A tyrosine in a loop near the N-terminus marks this site on the target, a bacterial addiction module antidote protein. Beyond it lie helices bearing aromatic, acidic and small nonpolar side chains.

Target sequence: MAKERTYKTLDESEEMYYRNHPDEIDEYLATAFEEYARDGCTAALFAQLRMIARVKGVSTLAQETGITRNGIQKALSENGNPKFESINAIMNAMGYRLTPQKLDVHAK

Starting design, a 70-residue minibinder: MSEEEEILNEEAREFRRELQRRLRSILRQHGYDEELKKKIDQLYDKYENGEIDDEEADRKADEIEEEFDQ

Backbone model:
Amino acid sequence: MAKERTYKTLDESEEMYYRNHPDEIDEYLATAFEEYARDGCTAALFAQLRMIARVKGVSTLAQETGITRNGIQKALSENGNPKFESINAIMNAMGYRLTPQKLDVHAK
Amino acid sequence: MSEEEEILNEEAREFRRELQRRLRSILRQHGYDEELKKKIDQLYDKYENGEIDDEEADRKADEIEEEFDQ
Repeated sequence: MAKERTYKTLDESEEMYYRNHPDEIDEYLATAFEEYARDGCTAALFAQLRMIARVKGVSTLAQETGITRNGIQKALSENGNPKFESINAIMNAMGYRLTPQKLDVHAK
Repeated sequence: MSEEEEILNEEAREFRRELQRRLRSILRQHGYDEELKKKIDQLYDKYENGEIDDEEADRKADEIEEEFDQ
């Protein structure tokens, strides 16, 4: 049985911050993918994408992708196992194109 | 708003982002352990409410990290 919370979670605090600073979303997502590239932690990446999806509007993303609202939430859940096509569609709806970056292009 | 106030606001935002990133890194190191997540959420809530400052937040993050690295 769940207890009533007396505090905001880290994710809820981040969501509120980025609603008020949408110009910082680009850097946030770039960092999230950089961190994922280093350690392969899918749970962390999906938590970050889930938060930004809520900031941008899950219903809006659903309309643009053709994926249901529940489908988006499930794809990005802690236990989600989405197809790459779903992640790509969600990122495109957020305004991002997934492209490879050669590791020898920038400082390592 | 003064130039000094604007600079301080930017510095506070930068520390906030780095703290968030650090706390998420601790979570990812331990598979988003439920007890760890609760401690991290509580730490950040106190920081955001102004109950602890930057140095205290770093120290408490150190303490949490040490506890779960055992």

All structures and binding effects here come from computer prediction, not laboratory measurement.

The binder's first helix initially lies against the target's Glu14, Tyr17, Glu24 and Glu35, while its second follows the target from Tyr7 to Ser13. Each variant makes replacements in the working design, the best binder so far.

Q: If we swap in K38R, does the binder hold the target any differently?

A: Not really; the predicted hold is about the same. Lys38, on the second helix, only grazes the target's Tyr7, and arginine finds no lasting partner. The binder gains a salt bridge from Glu51 to the target's Arg5, while its Arg13 leaves the target's Tyr17. The starting design stays.

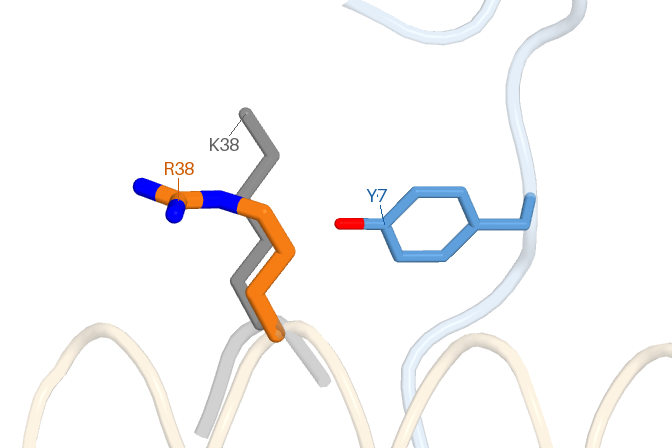
K38R beside the target's Tyr7, with the old side chain gray, the new one orange and target residues blue. Throughout, dashed lines are the polar contacts of just the one model drawn; the text goes by what most predictions agree on, which may be fewer bonds.

Q: Where does R16L land relative to the working design?

A: Below it in predicted binding, so it is dropped. Arg16, on the first helix, rests against the target's Tyr17. With leucine, the binder cannot be placed reliably, which leaves the cause uncertain.

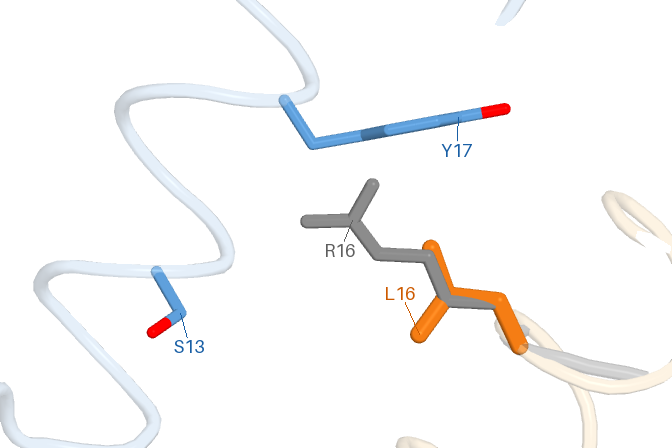
R16L laid onto the earlier design's pose, with the target's Ser13 and Tyr17.

Q: Does K37L weaken or strengthen the association?

A: Neither, in the prediction. Lys37, on the second helix, just brushes the target's Thr9, and leucine makes no stable contact. The binder's Arg24 and Asp41 gain packing against the target's Leu10, while its Glu48 loses bonds to the target's Lys8 and Ser13. The replacement is not kept.

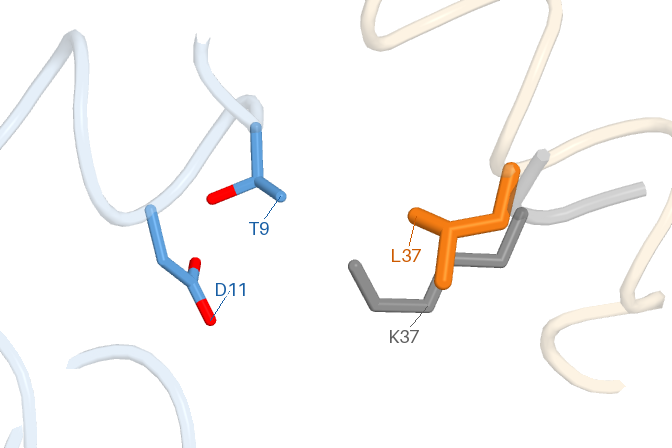
K37L with the target's Thr9 and Asp11.

Q: With K37S swapped in, does the hold change?

A: Not really; the modelled hold is much as before. Serine also gives up the faint touch on the target's Thr9. Since a greasy side chain and a small polar one fare alike, this position probably contributes little. Lys37 stays.

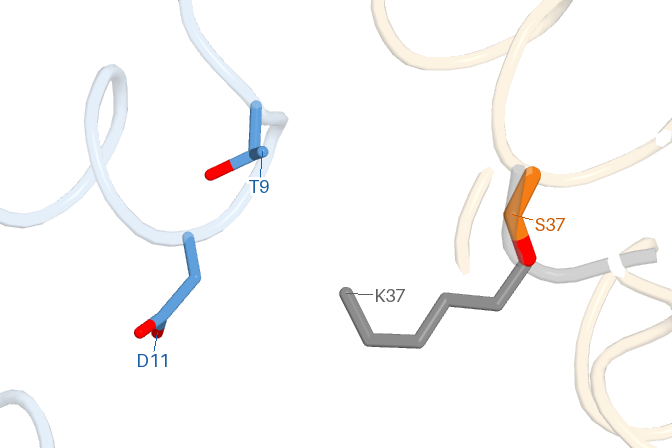
K37S with the target's Thr9 and Asp11.

Q: Where does R17I/R28K/K37Y/E48K stand against the working design?

A: Below it in predicted binding. Beforehand, the binder's Arg17 pairs with the target's Glu24, Arg28 with Glu35 and Asp39, and Glu48 with Lys8. Isoleucine removes a charge, Lys28 shortens the reach of another, Lys48 would face a like charge, and Tyr37 adds bulk at the edge. Any of these could hurt, but the placement is unreliable and none is tested apart from the others here. The set is discarded.

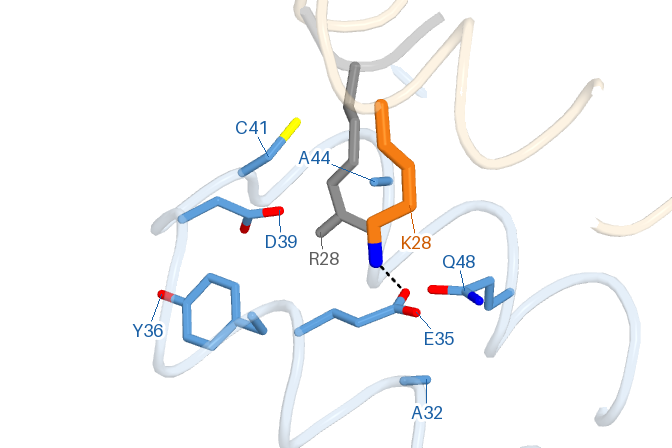
R28K with target residues including Glu35, Asp39, Cys41 and Ala44.

Q: Does Y32F weaken or strengthen the association?

A: It is predicted to do neither. The binder's Tyr32, in a loop, leans on the target's Ala44, whereas phenylalanine keeps no consistent contact. Elsewhere, the salt bridge to the target's Lys8 passes from the binder's Glu48 to its Asp45, and such shifts may compensate. Tyr32 stays.

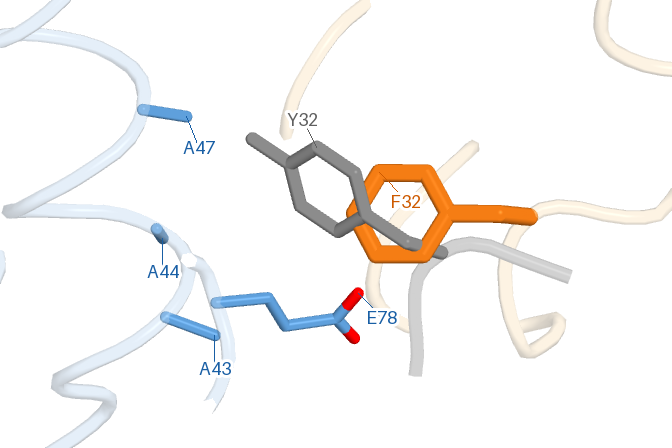
Y32F with the target's Ala43, Ala44, Ala47 and Glu78.

Q: If we swap in Q20K, does the binder hold on any differently?

A: Not appreciably, by the prediction. Gln20, on the first helix, lies against the target's Glu14. Lysine forms a salt bridge with that glutamate and reaches the target's Leu10, but the binder's Arg13 and Arg16 both leave the target's Tyr17. The gains and losses may cancel, and the variant is set aside.

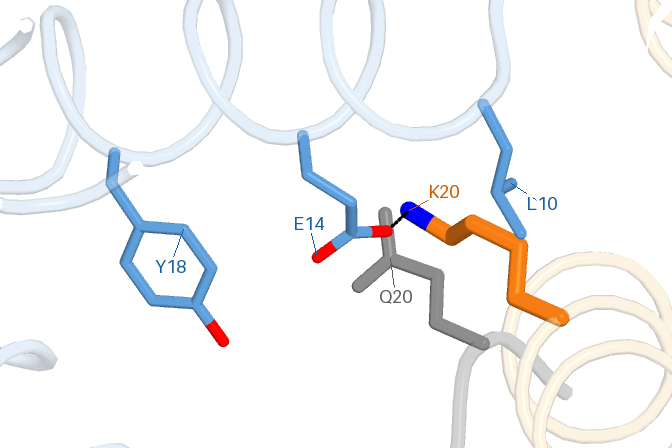
Q20K with the target's Leu10, Glu14 and Tyr18.

Q: Where does E6I land relative to the working design?

A: On par in predicted binding. Neither glutamate nor isoleucine engages the target from this early point on the first helix, which likely explains the indifference. The starting design remains.

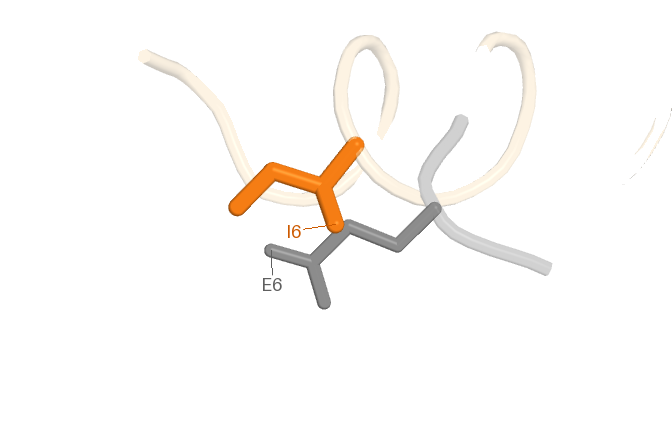
E6I, with no target residue close enough to be drawn.

Q: Does Y44V weaken or strengthen the association?

A: It strengthens the predicted association. Tyr44, on the second helix, sits against the target's Leu10 and Ser13; valine meets Thr9 and Leu10 instead. The binder's Gln20 and Leu23 now reach that leucine too, and Gln20 hydrogen bonds to the target's Ser13. A compact nonpolar side chain seems to let both helices close around the leucine, outweighing lost contacts from the binder's Gln42 and Glu48. This becomes the working design.

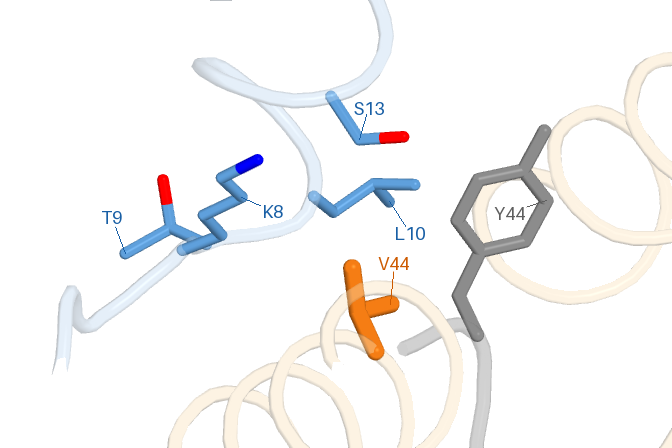
Y44V with the target's Lys8, Thr9, Leu10 and Ser13.

Q: With R16F swapped in, does the hold change?

A: Yes, the modelled hold loosens. Arg16 now only skims the target's Ser13 and Met16, and phenylalanine skims Ser13 alone. Farther off, the binder's Asp45 loses its main-chain hydrogen bond to the target's Lys8, and its Glu48 stops nestling against Ser13. The local contacts do not explain these losses. The variant is dropped.

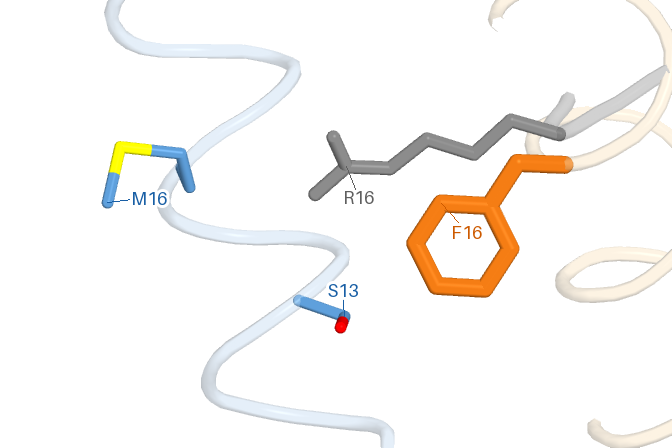
R16F with the target's Ser13 and Met16.

Q: Where does D41Y stand against the working design?

A: Far below it in predicted binding. Asp41, on the second helix, touches the target's Thr9 and hydrogen bonds to the backbone of Leu10, at the start of a helix. An aspartate suits the exposed amide groups at such a spot, and a bulky ring probably cannot stand in for it. The variant has no dependable placement and is discarded.

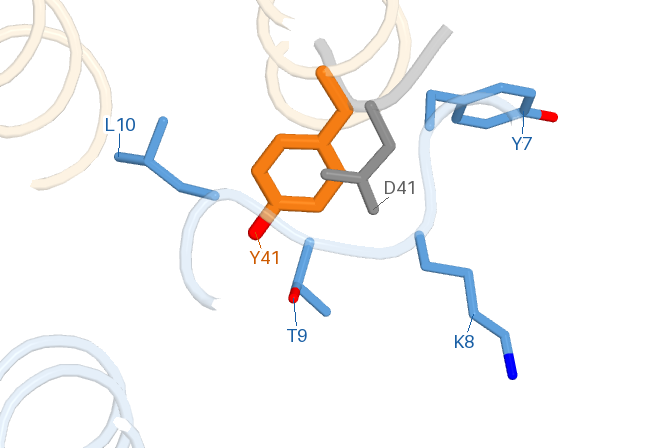
D41Y with the target's Tyr7, Lys8, Thr9 and Leu10.

Q: Does D41E weaken or strengthen the association?

A: It greatly weakens the predicted association. Glutamate keeps the charge and adds just one methylene, yet the binder again cannot be positioned with confidence. Together with the tyrosine result, this suggests that the bond to the backbone of the target's Leu10 needs aspartate's short reach. Asp41 stays.

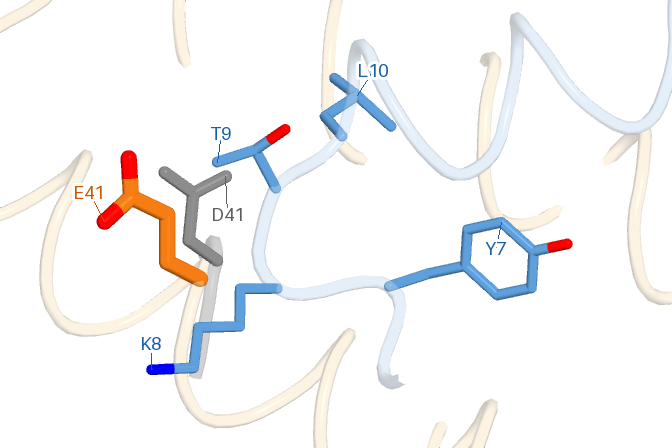
D41E with the target's Tyr7, Lys8, Thr9 and Leu10.

Q: If we swap in Q42D, does the binder hold on any differently?

A: Yes, it is predicted to hold on better. Gln42, on the second helix, hardly meets the target's Tyr7. With aspartate, the position hydrogen bonds to that tyrosine through both side chain and backbone, and the binder's Asn49 gains a hydrogen bond to the target's Lys8. These bonds plausibly secure the target's loop. Q42D joins Y44V in the working design.

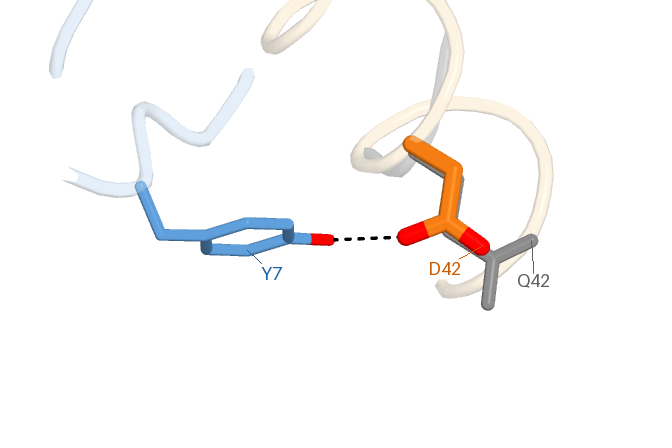
Q42D with the target's Tyr7.

Q: Where does E3L/R16L/Q20H/E66R land relative to the working design?

A: Above it in predicted binding. Positions 3 and 66, on the first and third helices, have no lasting target contact before or after, and Leu16 only grazes the target's Ser13 and Tyr17. His20 keeps glutamine's contacts with the target's Leu10 and Glu14 and a hydrogen bond to Ser13. It gives up the bond to that serine's backbone but spreads against Ser13 and Tyr17. The binder's Asn49 loses its bond to the target's Lys8.

The histidine ring's broader coverage is a plausible cause, though no variant isolates it. R16L, unfavorable alone in the starting design, is at least tolerated in this setting. All four replacements are carried forward.

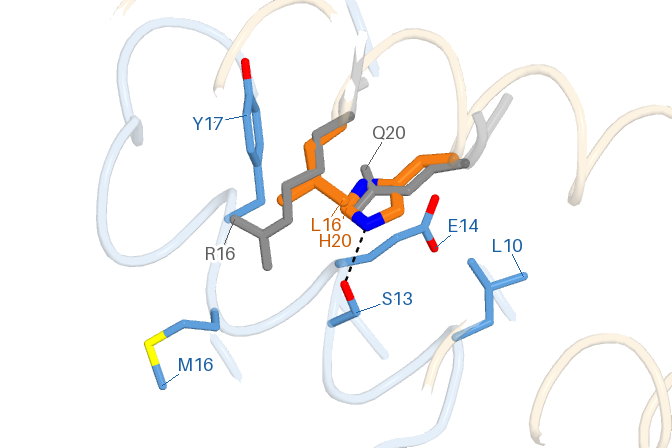
Q20H and R16L with the target's Leu10, Ser13, Glu14, Met16 and Tyr17.

Q: Does R28Y weaken or strengthen the association?

A: It weakens the computed association. Arg28, on the first helix, forms salt bridges with the target's Glu35 and Asp39 and hydrogen bonds to the Glu35 backbone. Tyrosine instead settles on the target's Ala43, Ala44 and Ala47, and the binder's Tyr32 leaves Ala43 and Ala44. The binder's Arg21 picks up a salt bridge to the target's Glu35, but this apparently cannot repay the lost network. Arg28 stays.

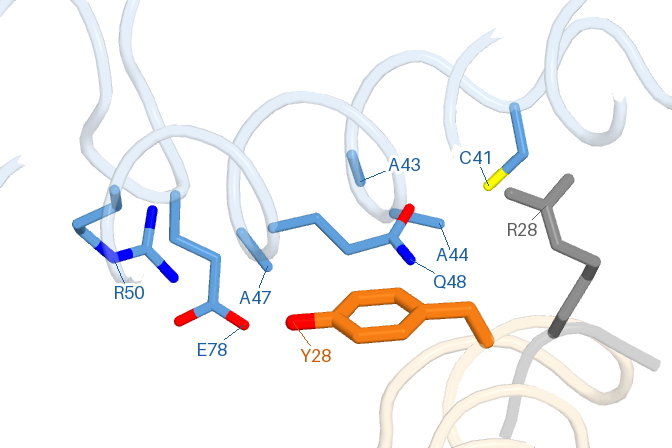
R28Y with target residues including Ala43, Ala44 and Ala47.

Q: With D42M swapped in, does the hold change?

A: Yes, the predicted hold slackens. Methionine loses aspartate's hydrogen bonds to the target's Tyr7 and finds no regular contact in return, supporting the idea that a short polar acceptor suits this spot. Asp42 stays.

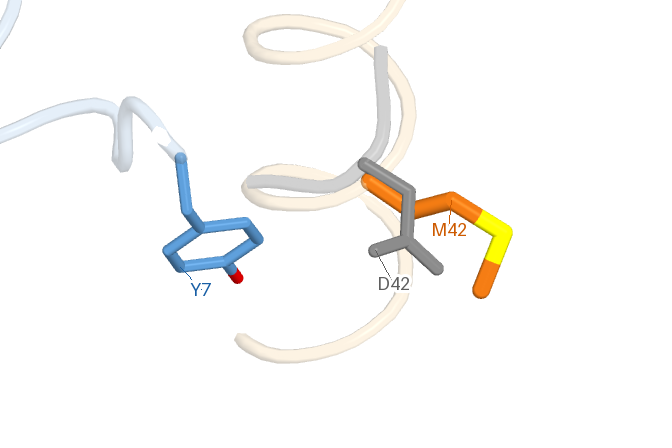
D42M with the target's Tyr7.

The best design overall carries E3L/R16L/Q20H/Q42D/Y44V/E66R. It is predicted to bind far better than the start, with a confidently modelled interface.

Final design: MSLEEEILNEEAREFLRELHRRLRSILRQHGYDEELKKKIDDLVDKYENGEIDDEEADRKADEIEREFDQ

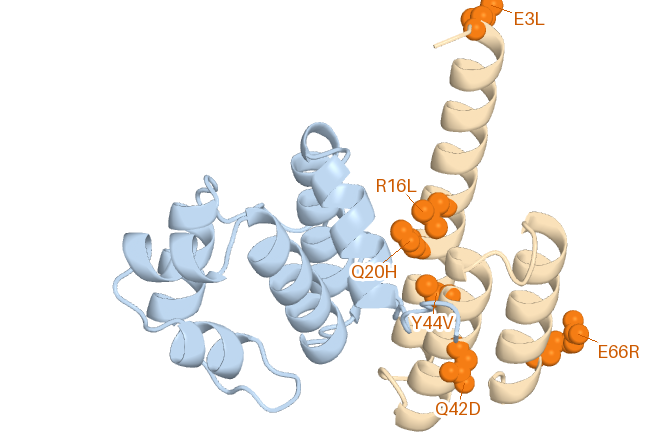
The final complex, with the target pale blue, the binder pale orange and side chains that differ from the start as orange spheres.

The predictions favor a binder that grips the target's N-terminal loop and the helix after it. On the binder, that means aspartate at 41 for the backbone of the target's Leu10, aspartate at 42 for Tyr7, and a compact valine at 44, enclosing Leu10 along with the binder's Leu23 and Ile40. Histidine at 20 fits the surface from Leu10 to Tyr17, though its own contribution is unproven.

The modelled interface also meets the target's acidic residues with arginines: the binder's Arg13 and Arg17 for Glu24, Arg24 for Asp11 and Glu14, and Arg28 for Glu35 and Asp39. The replacements tried singly at binder positions 6, 32, 37 and 38 make little difference, and position 16 seems to depend on context. The predictions argue against a longer or bulkier side chain at 41, methionine at 42, a return to tyrosine at 44, and trading the charge at 28 for an aromatic ring.